Scientist: How does a small helical binder cover a surface where greasy side chains lie among charges of both signs? That is the problem at this site on a DUF982 domain-containing protein from Rhizobium.

The target is: MSIDLDTGERLVLRSPQDALYALVSDWPVNGGVHQQRAIEFCRAWLAGRMPAETVRQAFILAALEAGVAITDDENGSGGSVSNPPV

The starting 70-residue minibinder is: SLRRALRFLERQLRILERTIADFARGTRALARALGDGDPSVIALQRMLRGLRELRRDFARVVRRLRRAAA

Backbone model:
């Protein structure tokens, strides 16, 4: 899974560690509800208490909250997820 | 596209639902074996509640997107 930041940067998320880094660095929102949940889930995964797939679903909601585009690399055809209409 | 985004999110929701179902089954089996008061069972039940809350919020996003795609 890859994300596109507002700055034009593209990050490849291979693990909950990468997701946590994205959430705590130049994340477009400050203190979003889904952002905070995604951080909590990433930390639970680091402690061995959370499946990586579940962290991925939590991160997807955080990205939608923040307006961050997500690309599902597993589709192979370049499927893209953008913000839902407001 | 909006339709592609909807298919991706619907797939993610189905995966999450399967994860919750499997986790709930395993948690019930452990509760029967170890008792509801066991610290591991309590921790798993707390995690299961968090997973169900995530699924609820995820499903709400999918419903909103479905309406927008109609």
């Amino acid at each position: 899974m890859s994300i596109d930041l507002d700055t034009g940067e593209r990050l490849v998320l291979r693990s909950p560690q990468d997701a946590l880094y994205a959430l705590v660095s130049d994340w477009p929102v400050n203190g979003g509800v889904h952002q905070q949940r995604a951080i909590e889930f990433c930390r639970a995964w680091l402690a061995g208490r959370m499946p990586a797939e579940t962290v991925r679903q939590a991160f997807i909601l955080a990205a939608l909250e923040a307006g961050v585009a997500i690309t599902d690399d597993e589709n192979g055809s370049g499927g893209s997820v953008s913000n839902p209409p407001v | 596209s909006l339709r592609r985004a909807l298919r991706f999110l619907e797939r993610q929701l189905r995966i999450l639902e399967r994860t919750i179902a499997d986790f709930a089954r395993g948690t019930r089996a452990l509760a029967r074996a170890l008792g509801d008061g066991d610290p591991s069972v309590i921790a798993l039940q707390r995690m299961l509640r968090g997973l169900r809350e995530l699924r609820r919020d995820f499903a709400r996003v999918v419903r909103r997107l479905r309406r927008a795609a109609a």

Colleague: It has to bury nonpolar surface while leaving polar groups with partners or water. Every structure and binding effect we discuss is computed, and none is measured.

Scientist: Leu65, on the binder's second helix, only grazes target Pro85. What does Leu65Tyr do?

Colleague: It is expected to enhance affinity greatly, and becomes the working design. Tyr65 rests against target Pro84 and hydrogen-bonds to the Ser82 backbone. A ring tipped with a hydroxyl probably suits this loop by offering both packing and a polar partner.

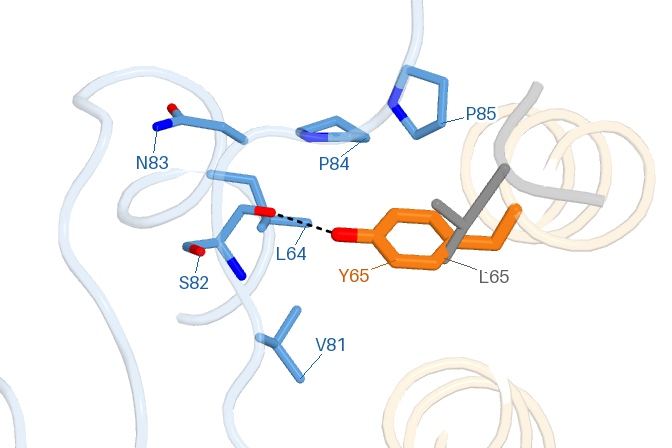
Leu65Tyr near target Ser82, Pro84 and Pro85, with the old side chain gray, the new one orange and target residues blue. Dashes in these pictures mark polar contacts in a single prediction; the text follows the consensus of the predictions, so the two can differ.

Scientist: On the first helix, binder Gln12 hydrogen-bonds to target Gln57 and touches Ile60. What about Gln12Met?

Colleague: That mutant scores far below the working design. Methionine touches both residues and keeps a backbone hydrogen bond, but the other bond to Gln57 disappears. Losing that polar pairing may be the cost.

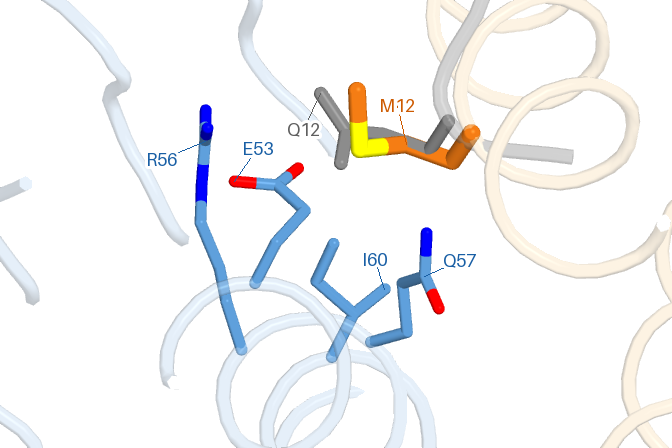
Gln12Met beside target Gln57 and Ile60.

Scientist: Take Leu9Met with Leu54Tyr. Binder Leu9 touches target Val81, while Leu54 sits among Arg37, Phe41, Gln57, Ala58 and Leu61.

Colleague: The pair makes a much poorer predicted binder, with no reliable placement on the target. Tyrosine may be too large for the space around position 54, but neither change is tested alone.

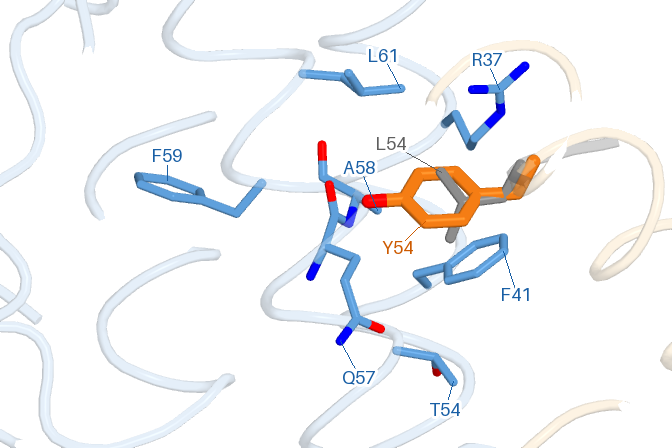
Leu54Tyr overlaid on the earlier design's pose, among target Arg37, Phe41, Gln57 and Leu61.

Scientist: Binder Leu16 lies against target Gln57. How does Leu16Tyr fare?

Colleague: It is expected to reduce affinity sharply. The binding arrangement becomes uncertain, so there are no new contacts to interpret. Crowding by the larger ring is one possibility.

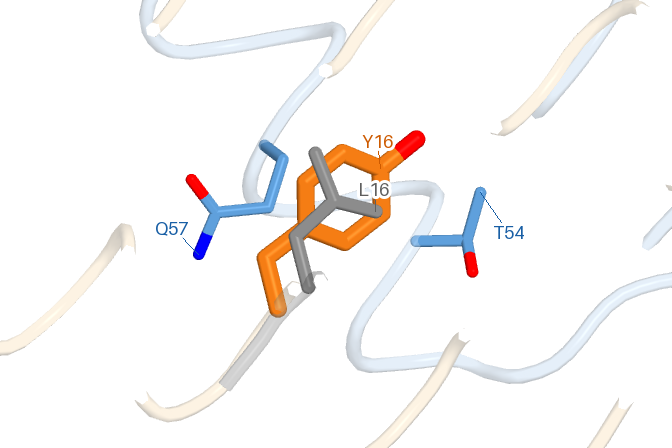
Leu16Tyr near target Thr54 and Gln57.

Scientist: Suppose that leucine changes through Leu16Arg, together with Met47Arg on the second helix, where methionine meets target Arg49 and Met50.

Colleague: This mutant scores far below the working design and has no dependable pose. Burying charge at 16 or bringing it near target Arg49 could be responsible, though the effects cannot be separated.

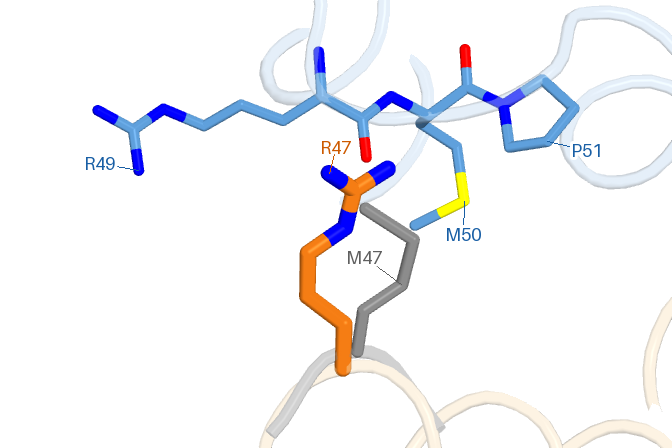
Met47Arg overlaid on the earlier design's pose, beside target Arg49 and Met50.

Scientist: What about Ala5Tyr with Phe58Met? Binder Ala5 brushes target Ser80 and Val81, and Phe58 covers Gln57, Ile60 and Leu61.

Colleague: The result is a poorer predicted binder. Tyr5 reaches target Leu64 and the loop from Val81 to Pro84, but Met58 misses Ile60, and binder Gln12 and Tyr65 each lose a hydrogen bond. Those losses may outweigh the added packing, whichever change causes them.

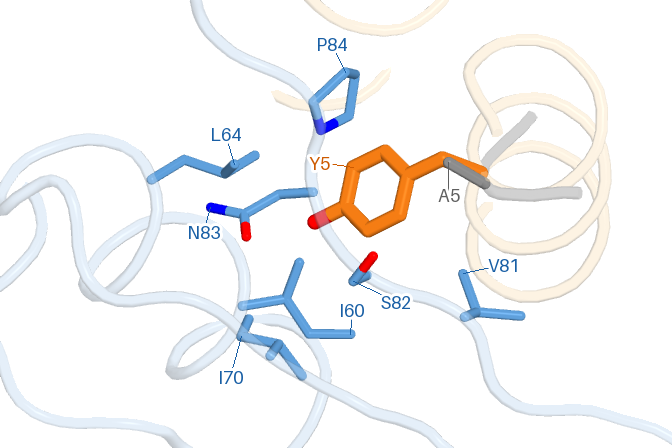
Ala5Tyr near target Leu64, Val81 and Pro84.

Scientist: Binder Phe8, on the first helix, contacts target Ile60, Asp72 and Val81. What happens with Phe8Arg?

Colleague: A large reduction in affinity is expected, and no trustworthy pose emerges. Arginine could in principle pair with Asp72, but it probably cannot replace the ring against the two nonpolar residues.

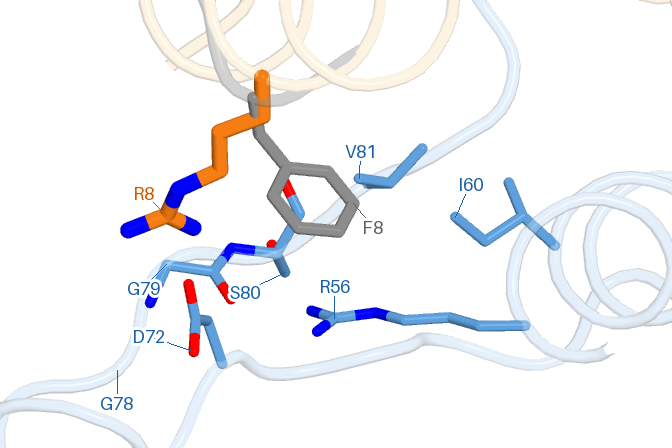
Phe8Arg among target Ile60, Asp72 and Val81.

Scientist: Back at binder Gln12, with its two hydrogen bonds to target Gln57, what does Gln12Lys do?

Colleague: It scores below the working design. Lysine forms a salt bridge with target Glu53 but retains only the backbone bond to Gln57. The bridge apparently fails to repay that loss, and nearby target Arg56 may disfavor a positive charge.

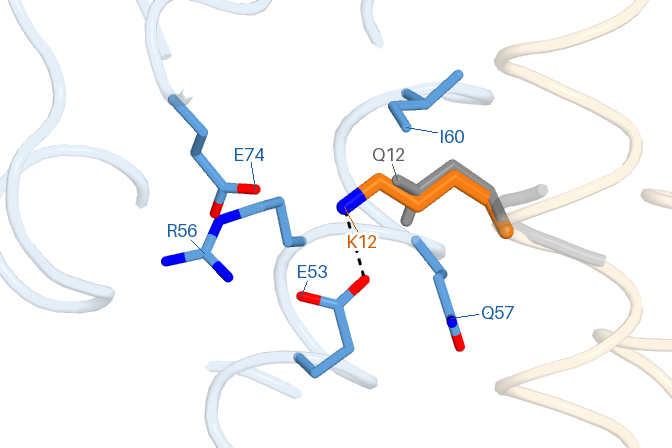
Gln12Lys near target Glu53, Arg56 and Gln57.

Scientist: Farther along that helix, Thr19 leans on target Thr54. And Thr19Ala?

Colleague: Predicted affinity is about unchanged, so threonine stays. Alanine only skims target Glu53 and Thr54, while binder Leu16 picks up contact with Thr54, perhaps compensating.

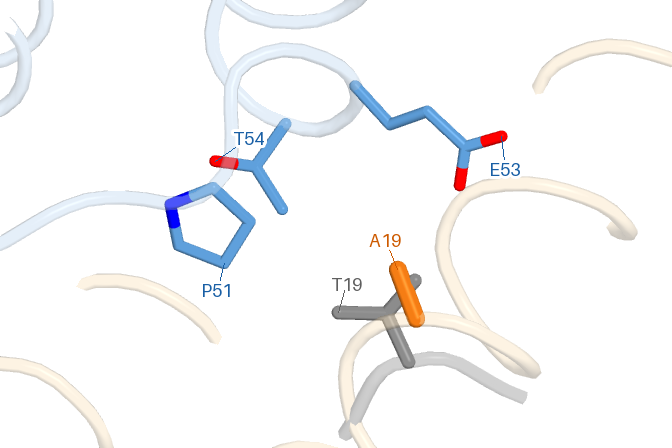
Thr19Ala beside target Pro51, Glu53 and Thr54.

Scientist: Consider Gln12Glu with Ser40Glu. Binder Gln12 pairs with target Gln57, while Ser40, on the second helix, has no steady partner.

Colleague: This is a better predicted binder, and both changes join Tyr65 in the working design. Glu12 keeps both hydrogen bonds to Gln57 and adds a salt bridge to target Arg56, while Glu40 bridges to target Arg49. Matching these arginines with acids plausibly helps, but neither change can take the credit alone.

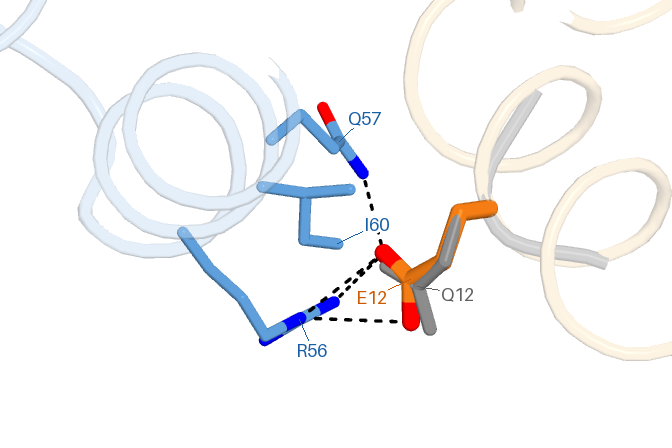
Gln12Glu beside target Arg56, Gln57 and Ile60.

Scientist: Binder Ile15, on the first helix, rests on target Glu53. How does Ile15Glu compare?

Colleague: It scores about level with the new working design and is not kept. Glu15 forms a salt bridge with target Arg56, while binder Glu12 loses its backbone bond to Gln57. A second acid for the same arginine may add little.

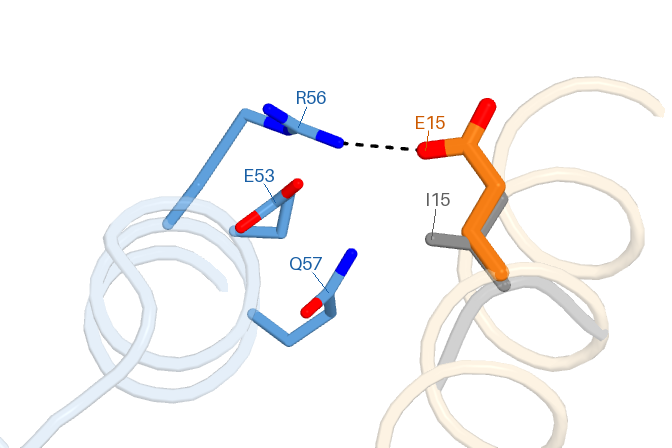
Ile15Glu near target Glu53, Arg56 and Gln57.

Scientist: Binder Met47 lies against target Arg49 and Met50. What follows from Met47Asn?

Colleague: It is expected to enhance affinity and is carried forward. Asn47 still touches Met50 and hydrogen-bonds to the Arg49 backbone, while binder Ala43 and Leu44 gain contact with that arginine. The shorter, polar side chain may let the helix settle against this loop.

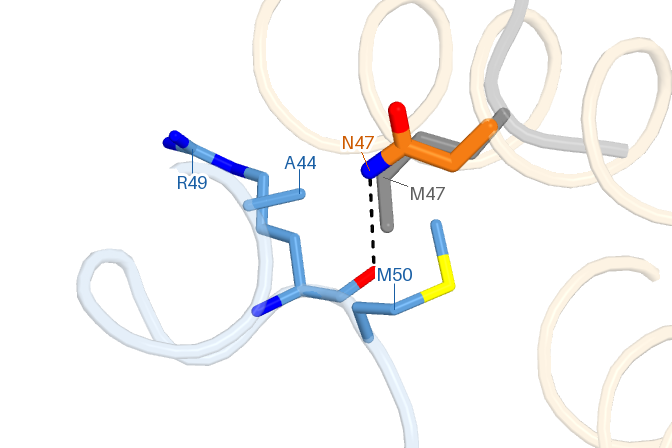
Met47Asn beside target Ala44, Arg49 and Met50.

Scientist: What about Leu9Ile, where the binder's leucine touches target Val81?

Colleague: Predicted binding hardly moves, and leucine stays. Isoleucine touches the same valine, suggesting that either branching pattern serves.

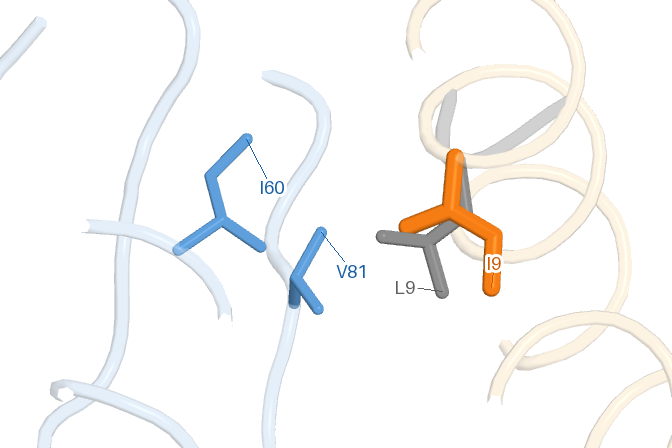
Leu9Ile near target Ile60 and Val81.

Scientist: Binder Thr19 now contacts target Pro51 and Thr54. What does Thr19Ala do in this setting?

Colleague: Again the mutant scores alongside the working design and is set aside. Alanine touches target Glu53 instead, so threonine's particular contacts seem dispensable.

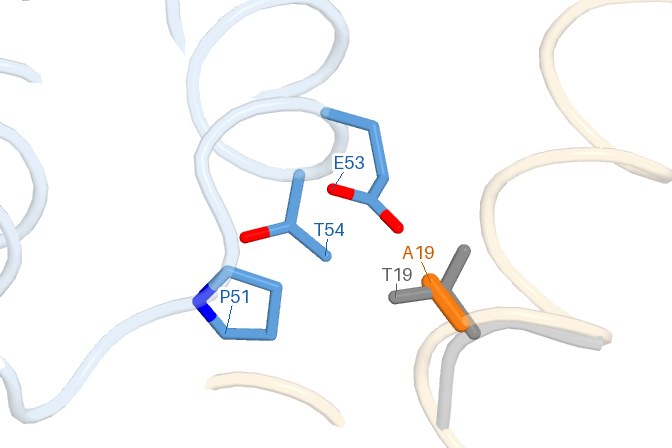
Thr19Ala with target Pro51, Glu53 and Thr54 around it.

Scientist: Combine Glu12Gln with Asn47Glu. Binder Glu12 bridges to target Arg56 and bonds to Gln57, and Asn47 bonds to the Arg49 backbone.

Colleague: That is a comparable predicted binder, so the working design stands. Gln12 keeps one hydrogen bond to Gln57 but has no salt bridge, while Glu47 trades the backbone bond for a bridge to Arg49. The changes might offset each other, or each might matter little.

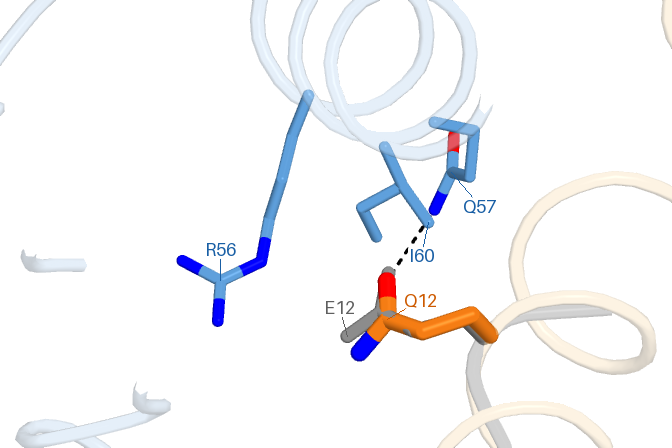
Glu12Gln beside target Arg56, Gln57 and Ile60.

Scientist: And Glu12Tyr, replacing that same acid against target Arg56, Gln57 and Ile60?

Colleague: It is expected to reduce affinity substantially. Tyrosine touches all three and keeps the backbone bond, but loses the salt bridge and the other bond to Gln57. As with methionine, packing seems a poor substitute for polar pairing here.

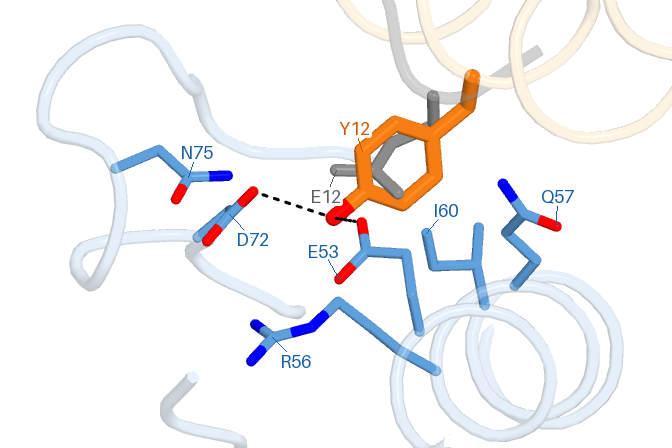
Glu12Tyr among target Arg56, Gln57 and Ile60.

Scientist: Binder Arg11 forms a salt bridge with target Asp72, and Asn47 meets the Arg49 backbone and Met50. What about Arg11Lys with Asn47Asp?

Colleague: The mutant scores about the same and is not adopted. Lys11 has no steady target contact. Asp47 bridges to target Arg49, but binder Glu40 loses its own bridge there, and binder Arg46 comes close to that like charge. Gains and losses may cancel.

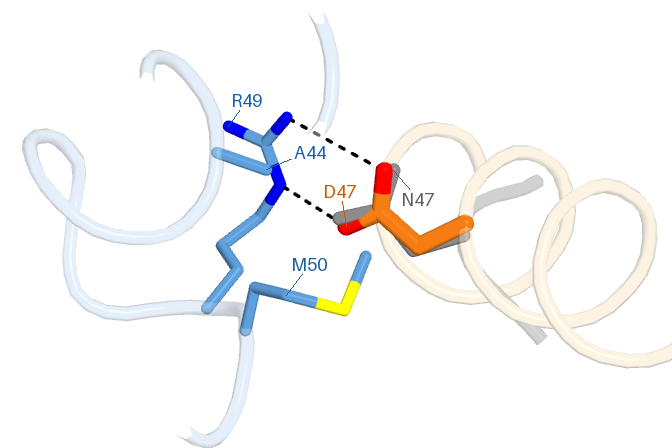
Asn47Asp near target Ala44, Arg49 and Met50.

Scientist: Which design comes out best overall?

Colleague: The one carrying Gln12Glu, Ser40Glu, Met47Asn and Leu65Tyr, a far better predicted binder than the start, with a confidently modelled interface.

Its sequence is: SLRRALRFLERELRILERTIADFARGTRALARALGDGDPEVIALQRNLRGLRELRRDFARVVRRYRRAAA

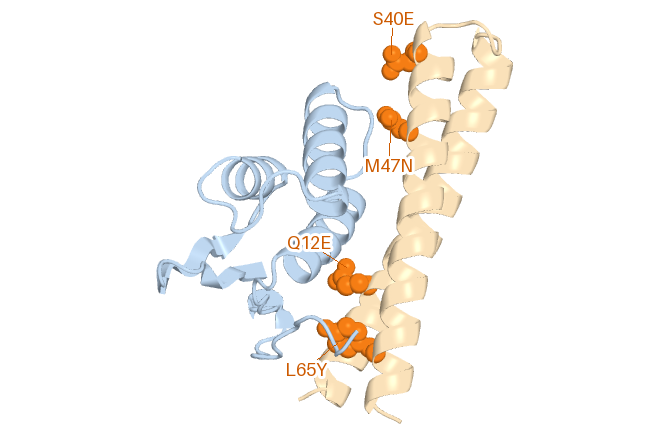
The final complex, with the target pale blue, the binder pale orange and side chains that differ from the start as orange spheres.

Scientist: So what does this target want from a binder?

Colleague: The predictions favor a nonpolar core with well-placed polar partners around it. Binder Phe8, Leu16, Leu51, Leu54 and Phe58 cover the surface around target Phe41, Thr54, Gln57, Ile60 and Leu61. Tyrosine at binder position 65 gives the clearest single gain, and asparagine at 47 also improves on methionine. Each combines packing with a hydrogen bond to a target loop's backbone.

At binder position 12, they favor glutamate or glutamine, which preserve the polar pairing with target Gln57. Glutamates at 12 and 40, facing target Arg56 and Arg49, are favored as a pair. Binder positions 9, 15 and 19 tolerate the changes tried.

They disfavor arginine at 8, tyrosine at 16, and methionine, lysine or tyrosine at 12. Tyrosine at 54, arginine at 47 and methionine at 58 are suspect, though each appears only alongside another change. An extra contact or salt bridge does not ensure better predicted binding, especially when an existing interaction is lost with it.